Mutations in a minibinder directed at a Spirosoma transcription factor

The target was an ArsR/SmtB family transcription factor from Spirosoma sp. KNUC1025.

Target sequence: MSSPLKDVKVGKTAALLKSIAHPIRLRILLALTKKSGITVSALQGQLQVELTQLSRYLKLMAGQGILRRRRKGNEIYYSIANDALQKALTVFIAQQE

Starting binder sequence: SEEERKRKEELRKRAVELQKKAAEKVAEMSEEEIAEKLKKADVSEEILIKALVQLAAVKAGLADEEIGLKIIAAMGKSEKELEQLIEVYESLAQ

All structures and binding outcomes described here were computed predictions, not measurements.

The first variant, I34W+A35N+I71V, was predicted to bind more weakly than the starting design, which remained the reference. In the binder's second helix, I34 had packed against target A14, L17 and K18, whereas tryptophan kept only A14. N35 grazed the target, and V71 retained the contacts with target F92 and Q95. Binder V26 and E31 also lost their packing, suggesting that the bulky indole fitted poorly, although its effect was not isolated.

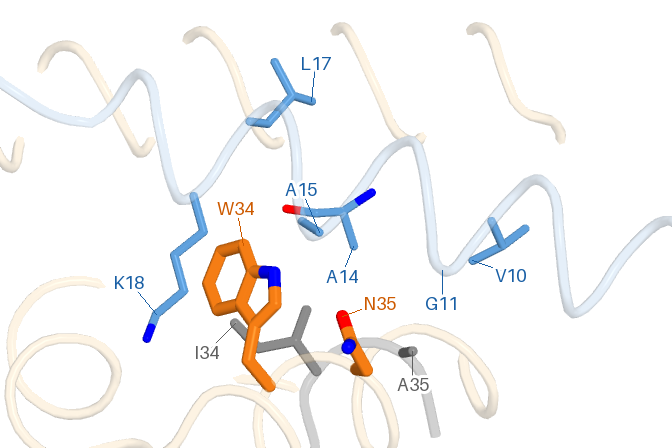
I34W and A35N beside target V10, G11, A14, A15, L17 and K18, with old side chains gray, new ones orange and target residues blue. Each close-up shows one of several predicted models, with close polar atoms joined by dashes; the text follows the consensus of the predictions, so the two can differ.

K59M, in the third helix, was predicted to be beneficial and became the reference. Both lysine and methionine packed against target A21, so the contacts alone did not explain the gain. Methionine plausibly suited this small nonpolar partner by offering similar reach without a charge.

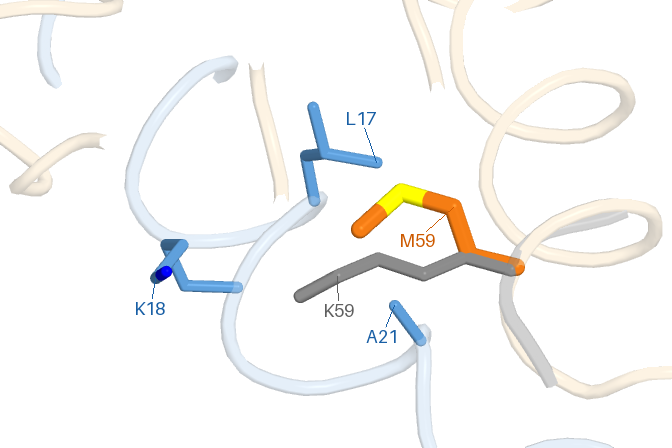
K59M with target L17, K18 and A21.

Predicted binding was much weaker for A35M+A56I+K70T, which was discarded. In the reference, binder A35 lay against target V10, A56 against target I20 and A21, and K70 only brushed target Q95. The variant could not be placed on the target with confidence, leaving no new contacts to interpret. Enlarging closely packed alanines may have prevented the helices from seating.

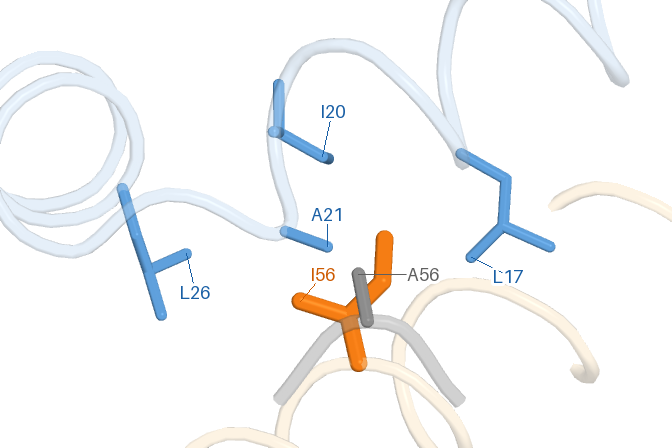
A56I with target L17, I20, A21 and L26.

K39S+A41G+A60L was expected to be a weaker binder and was not kept. Binder positions 39 and 41 retained their backbone hydrogen bonds to target K6, but serine lacked the lysine's salt bridge to target D7 and its packing on D7 and V10. L60 added target A21 and L26 to the alanine's contacts with H22 and P23, while binder L62 lost L26. Either the missing charge or this displacement could have been responsible.

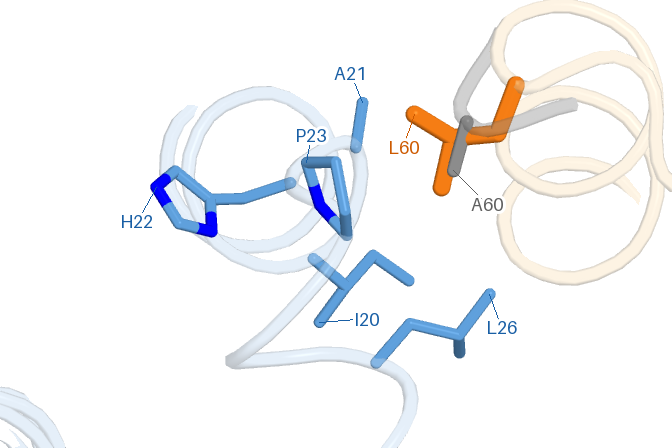
A60L with target I20, A21, H22, P23 and L26.

The single mutation I34Q was predicted to be strongly deleterious, and the reference stood. Glutamine made only glancing contact with target A14, L17 and K18, where isoleucine had packed firmly. Together with the tryptophan variant, this suggested that the patch needed a hydrophobic side chain of moderate size.

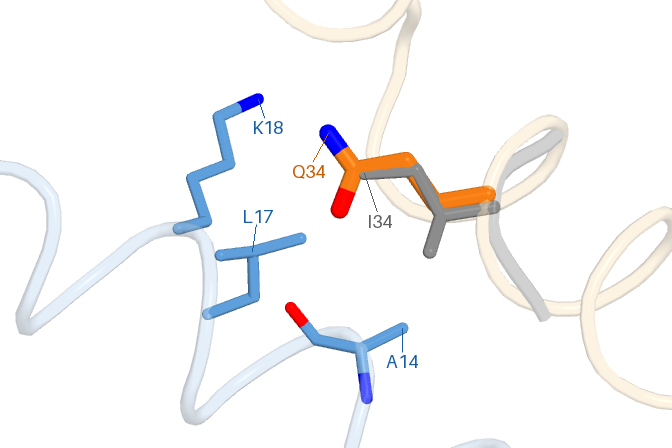
I34Q with target A14, L17 and K18.

For E45K+L48I+M59S, all in the third helix, predicted binding was much weaker and the variant was dropped. Binder E45 had rested against target K9, but lysine made no stable contact, perhaps through charge repulsion. I48 packed more closely on target T13 than leucine had, while the short S59 scarcely reached target A21. The losses at 45 and 59 were plausible causes but could not be separated.

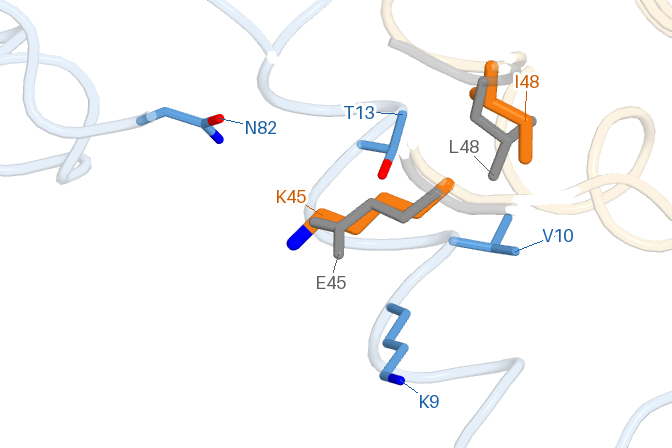
L48I and E45K with target K9, V10, T13 and N82.

K39D+D42E+A60P was expected to be a much weaker binder and was set aside. D39 gained a hydrogen bond to target S2 but replaced the salt bridge to target D7 with a close approach of like charges. In the following loop, E42 formed a new salt bridge to target K6. P60 lost target H22 and P23, and binder V53 and A57 lost target A88 and F92, consistent with proline distorting the third helix. Repulsion and distortion may both have contributed.

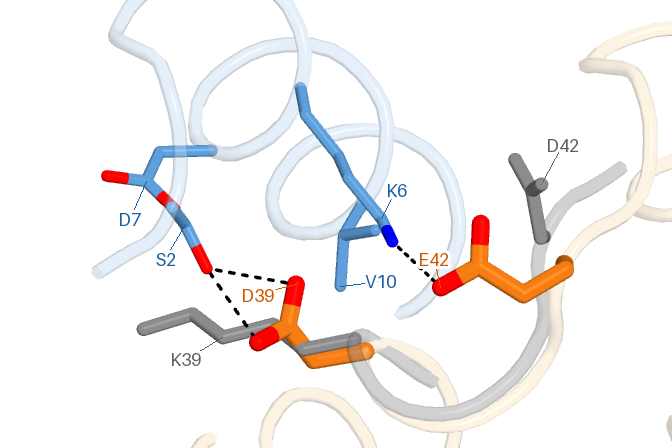
K39D and D42E with target S2, K6, D7 and V10.

R5K was predicted to be neutral, leaving the reference unchanged. Neither side chain at this position in the first helix contacted the target consistently, and the charge was conserved.

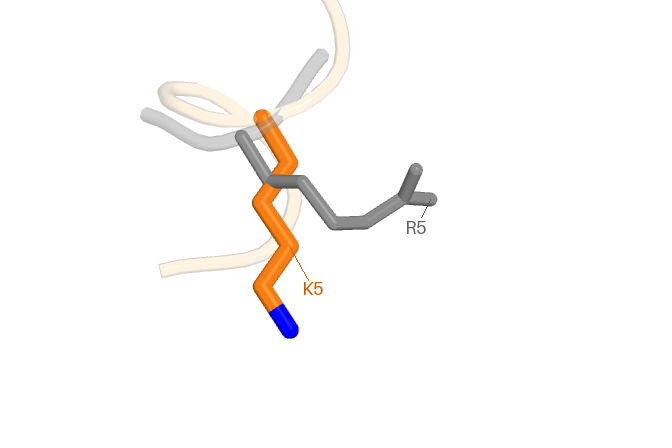
R5K, with no target residue near enough to be drawn.

Predicted binding was essentially unchanged by A35S, which was not adopted. Alanine had packed against target V10, while serine lightly touched V10, G11 and A14. A small side chain apparently fitted here even with a hydroxyl group.

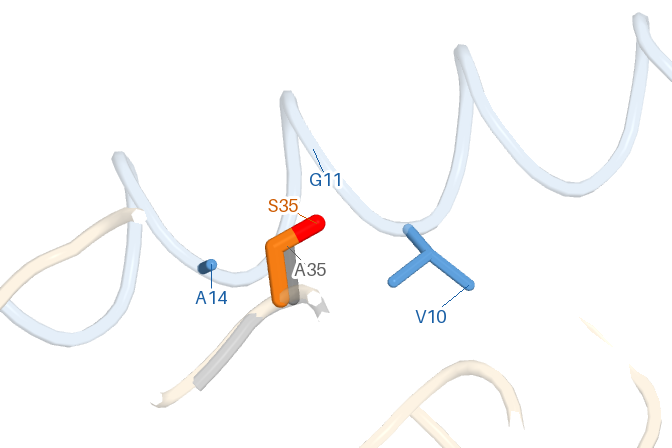
A35S with target V10, G11 and A14.

I71W, in the fourth helix, was predicted to be neutral and was not retained. Tryptophan kept the isoleucine's contact with target F92 and exchanged Q95 for V91. This site evidently had room for an aromatic ring, but the added bulk brought no apparent advantage.

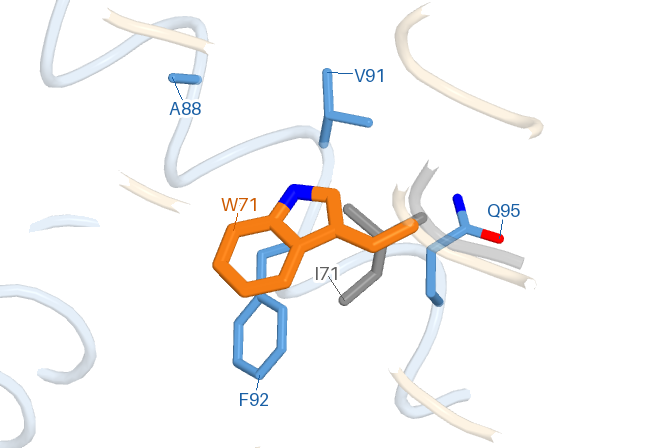
I71W with target A88, V91, F92 and Q95.

The E31D variant was expected to be a weaker binder, so glutamate stayed. Near the start of the second helix, E31 had packed against target A14 and A15, whereas aspartate only skimmed these residues and K18. Since the charge was the same, the glutamate's extra methylene probably mattered for covering the target alanines.

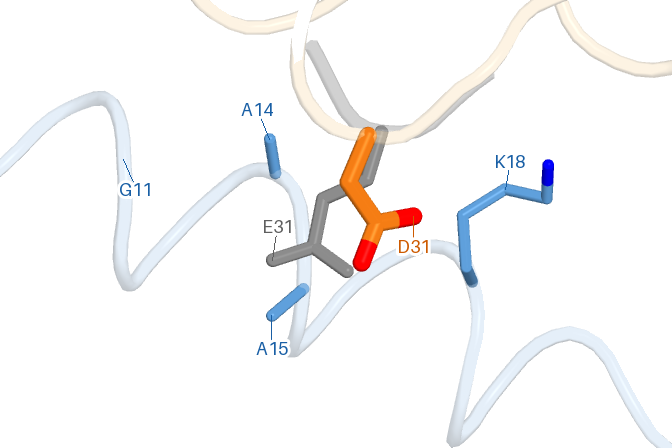
E31D with target G11, A14, A15 and K18.

With I71M, predicted binding was stronger, and this variant became the reference. Methionine packed against target F92 and Q95 just as isoleucine had, so no new partner accounted for the gain. Its flexible, unbranched chain may have fitted the phenylalanine ring better than either isoleucine or the rigid tryptophan.

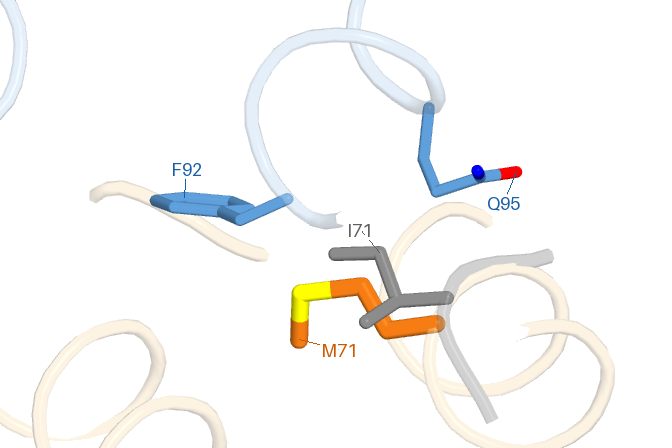
I71M with target F92 and Q95.

K39R+K50Y+L52A was predicted to be beneficial, and all three mutations were carried forward. R39 kept the backbone hydrogen bond to target K6 and formed a salt bridge to D7, which lysine had only packed against in the preceding reference. Y50 packed on target A88, which K50 had merely brushed. A52 gave up most of the leucine's packing on target T13 and L17, while binder L38, I49 and L62 gained target T13, L16 and F92, respectively. The smaller residue may have let the helices settle, but no mutation could be credited individually.

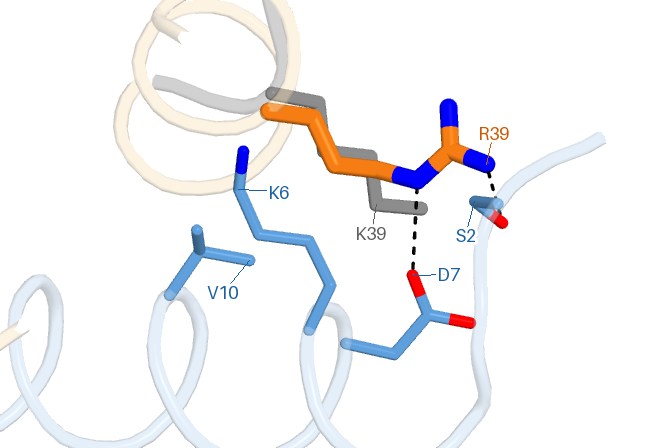
K39R with target S2, K6, D7 and V10.

A52D was predicted to be neutral and was not kept. Aspartate packed against target T13, L16 and L17, which alanine had only grazed, while binder A60 lost target H22 and binder L62 and I67 lost F92. Tolerance of a charge beside leucines was surprising, and the contacts did not clearly explain it.

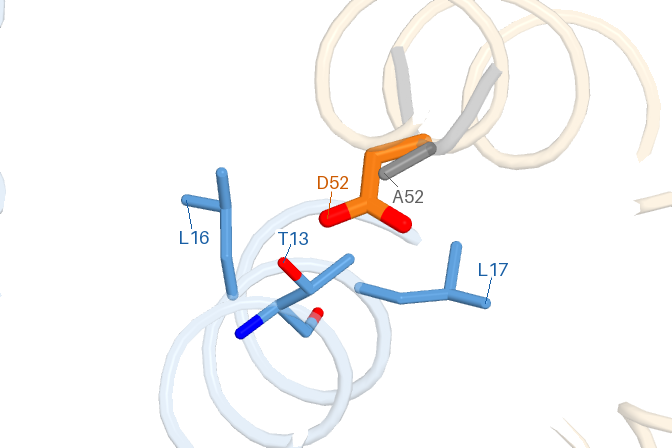
A52D with target T13, L16 and L17.

Predicted binding was far weaker for E46R+A57K+A63G, and the reference was retained. Binder E46 had formed a salt bridge to target K87, A57 had packed on target F92, and A63 had lightly touched the same ring. None of the replacements held a stable contact, and the bridge from binder R39 to target D7 also disappeared. Charge reversal opposite K87 and a long, charged residue against F92 were both plausible causes.

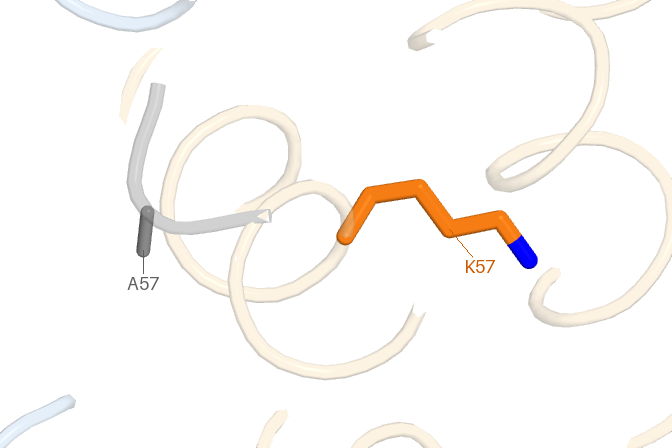
A57K, with the old binder superposed on the new pose and no target residue near enough to be drawn.

E45L left predicted binding about the same and was not adopted. Leucine packed against target K9 as glutamate had. A negative charge therefore seemed unnecessary here, although the earlier lysine variant suggested that a positive one might be unwelcome.

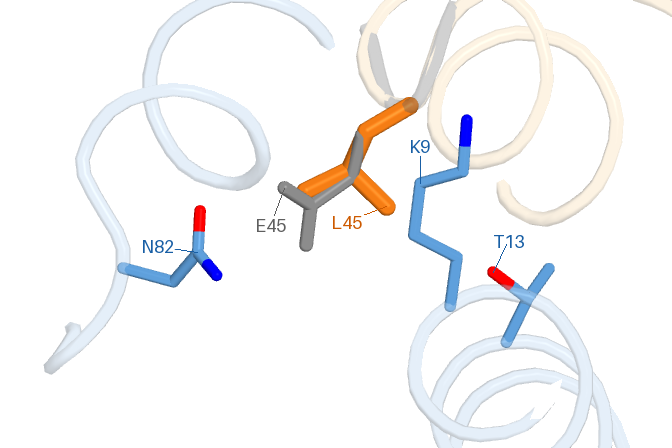
E45L with target K9, T13 and N82.

The Y50F variant was expected to bind about as well as the reference, which stayed in place. Phenylalanine kept the contact with target A88 and added V91, implying that the tyrosine hydroxyl contributed little on this nonpolar surface.

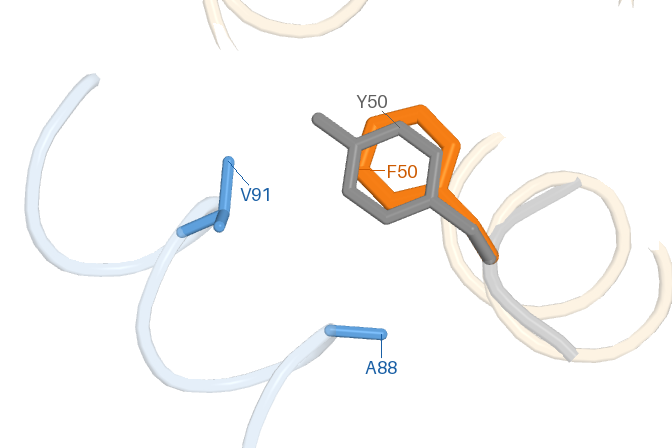
Y50F with target A88 and V91.

I67V, in the fourth helix, was predicted to be neutral and was not carried forward. Valine still packed against target F92, so the isoleucine's extra carbon appeared dispensable.

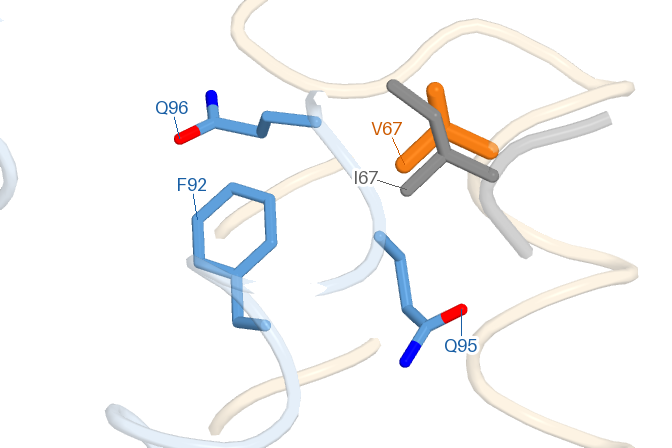
I67V with target F92, Q95 and Q96.

The best design overall carried K39R+K50Y+L52A+K59M+I71M. Its predicted binding was much stronger than that of the starting design, and its interface was modelled with confidence.

Final binder sequence: SEEERKRKEELRKRAVELQKKAAEKVAEMSEEEIAEKLRKADVSEEILIYAAVQLAAVMAGLADEEIGLKMIAAMGKSEKELEQLIEVYESLAQ

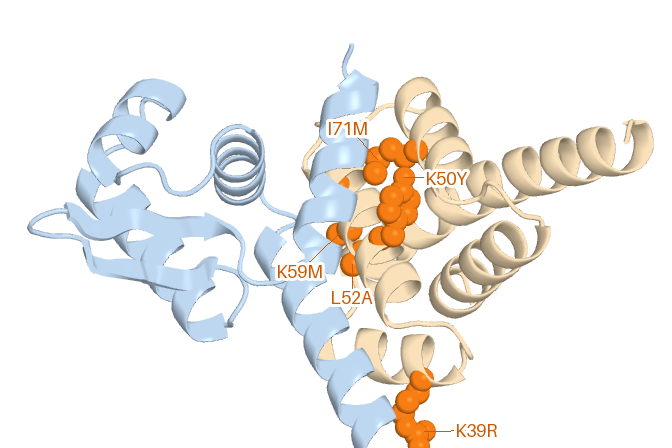
The final complex, with the target pale blue, the binder pale orange and side chains that differ from the start as orange spheres.

Taken together, the predictions favored close, largely nonpolar packing on the target surface from V10 to L26 and around A88 and F92. Single mutations gave the clearest guidance. Binder position 34 favored isoleucine against target A14, L17 and K18, and position 31 favored the reach of glutamate over target A14 and A15. Methionine was preferred at 59, against target A21, and at 71, against target F92 and Q95. Either aromatic residue tried at 50 suited target A88, and binder positions 35, 45, 52 and 67 tolerated some substitution.

Evidence from combined mutations was less certain. It favored a positive residue at binder position 39 facing target D7, glutamate at 46 facing target K87, and alanines at the close approaches made by binder positions 56, 57 and 60. The predictions argued against a polar or very bulky residue at 34, shortened side chains at 31 or 59, proline in the third helix, and like charges opposite target D7, K9 or K87.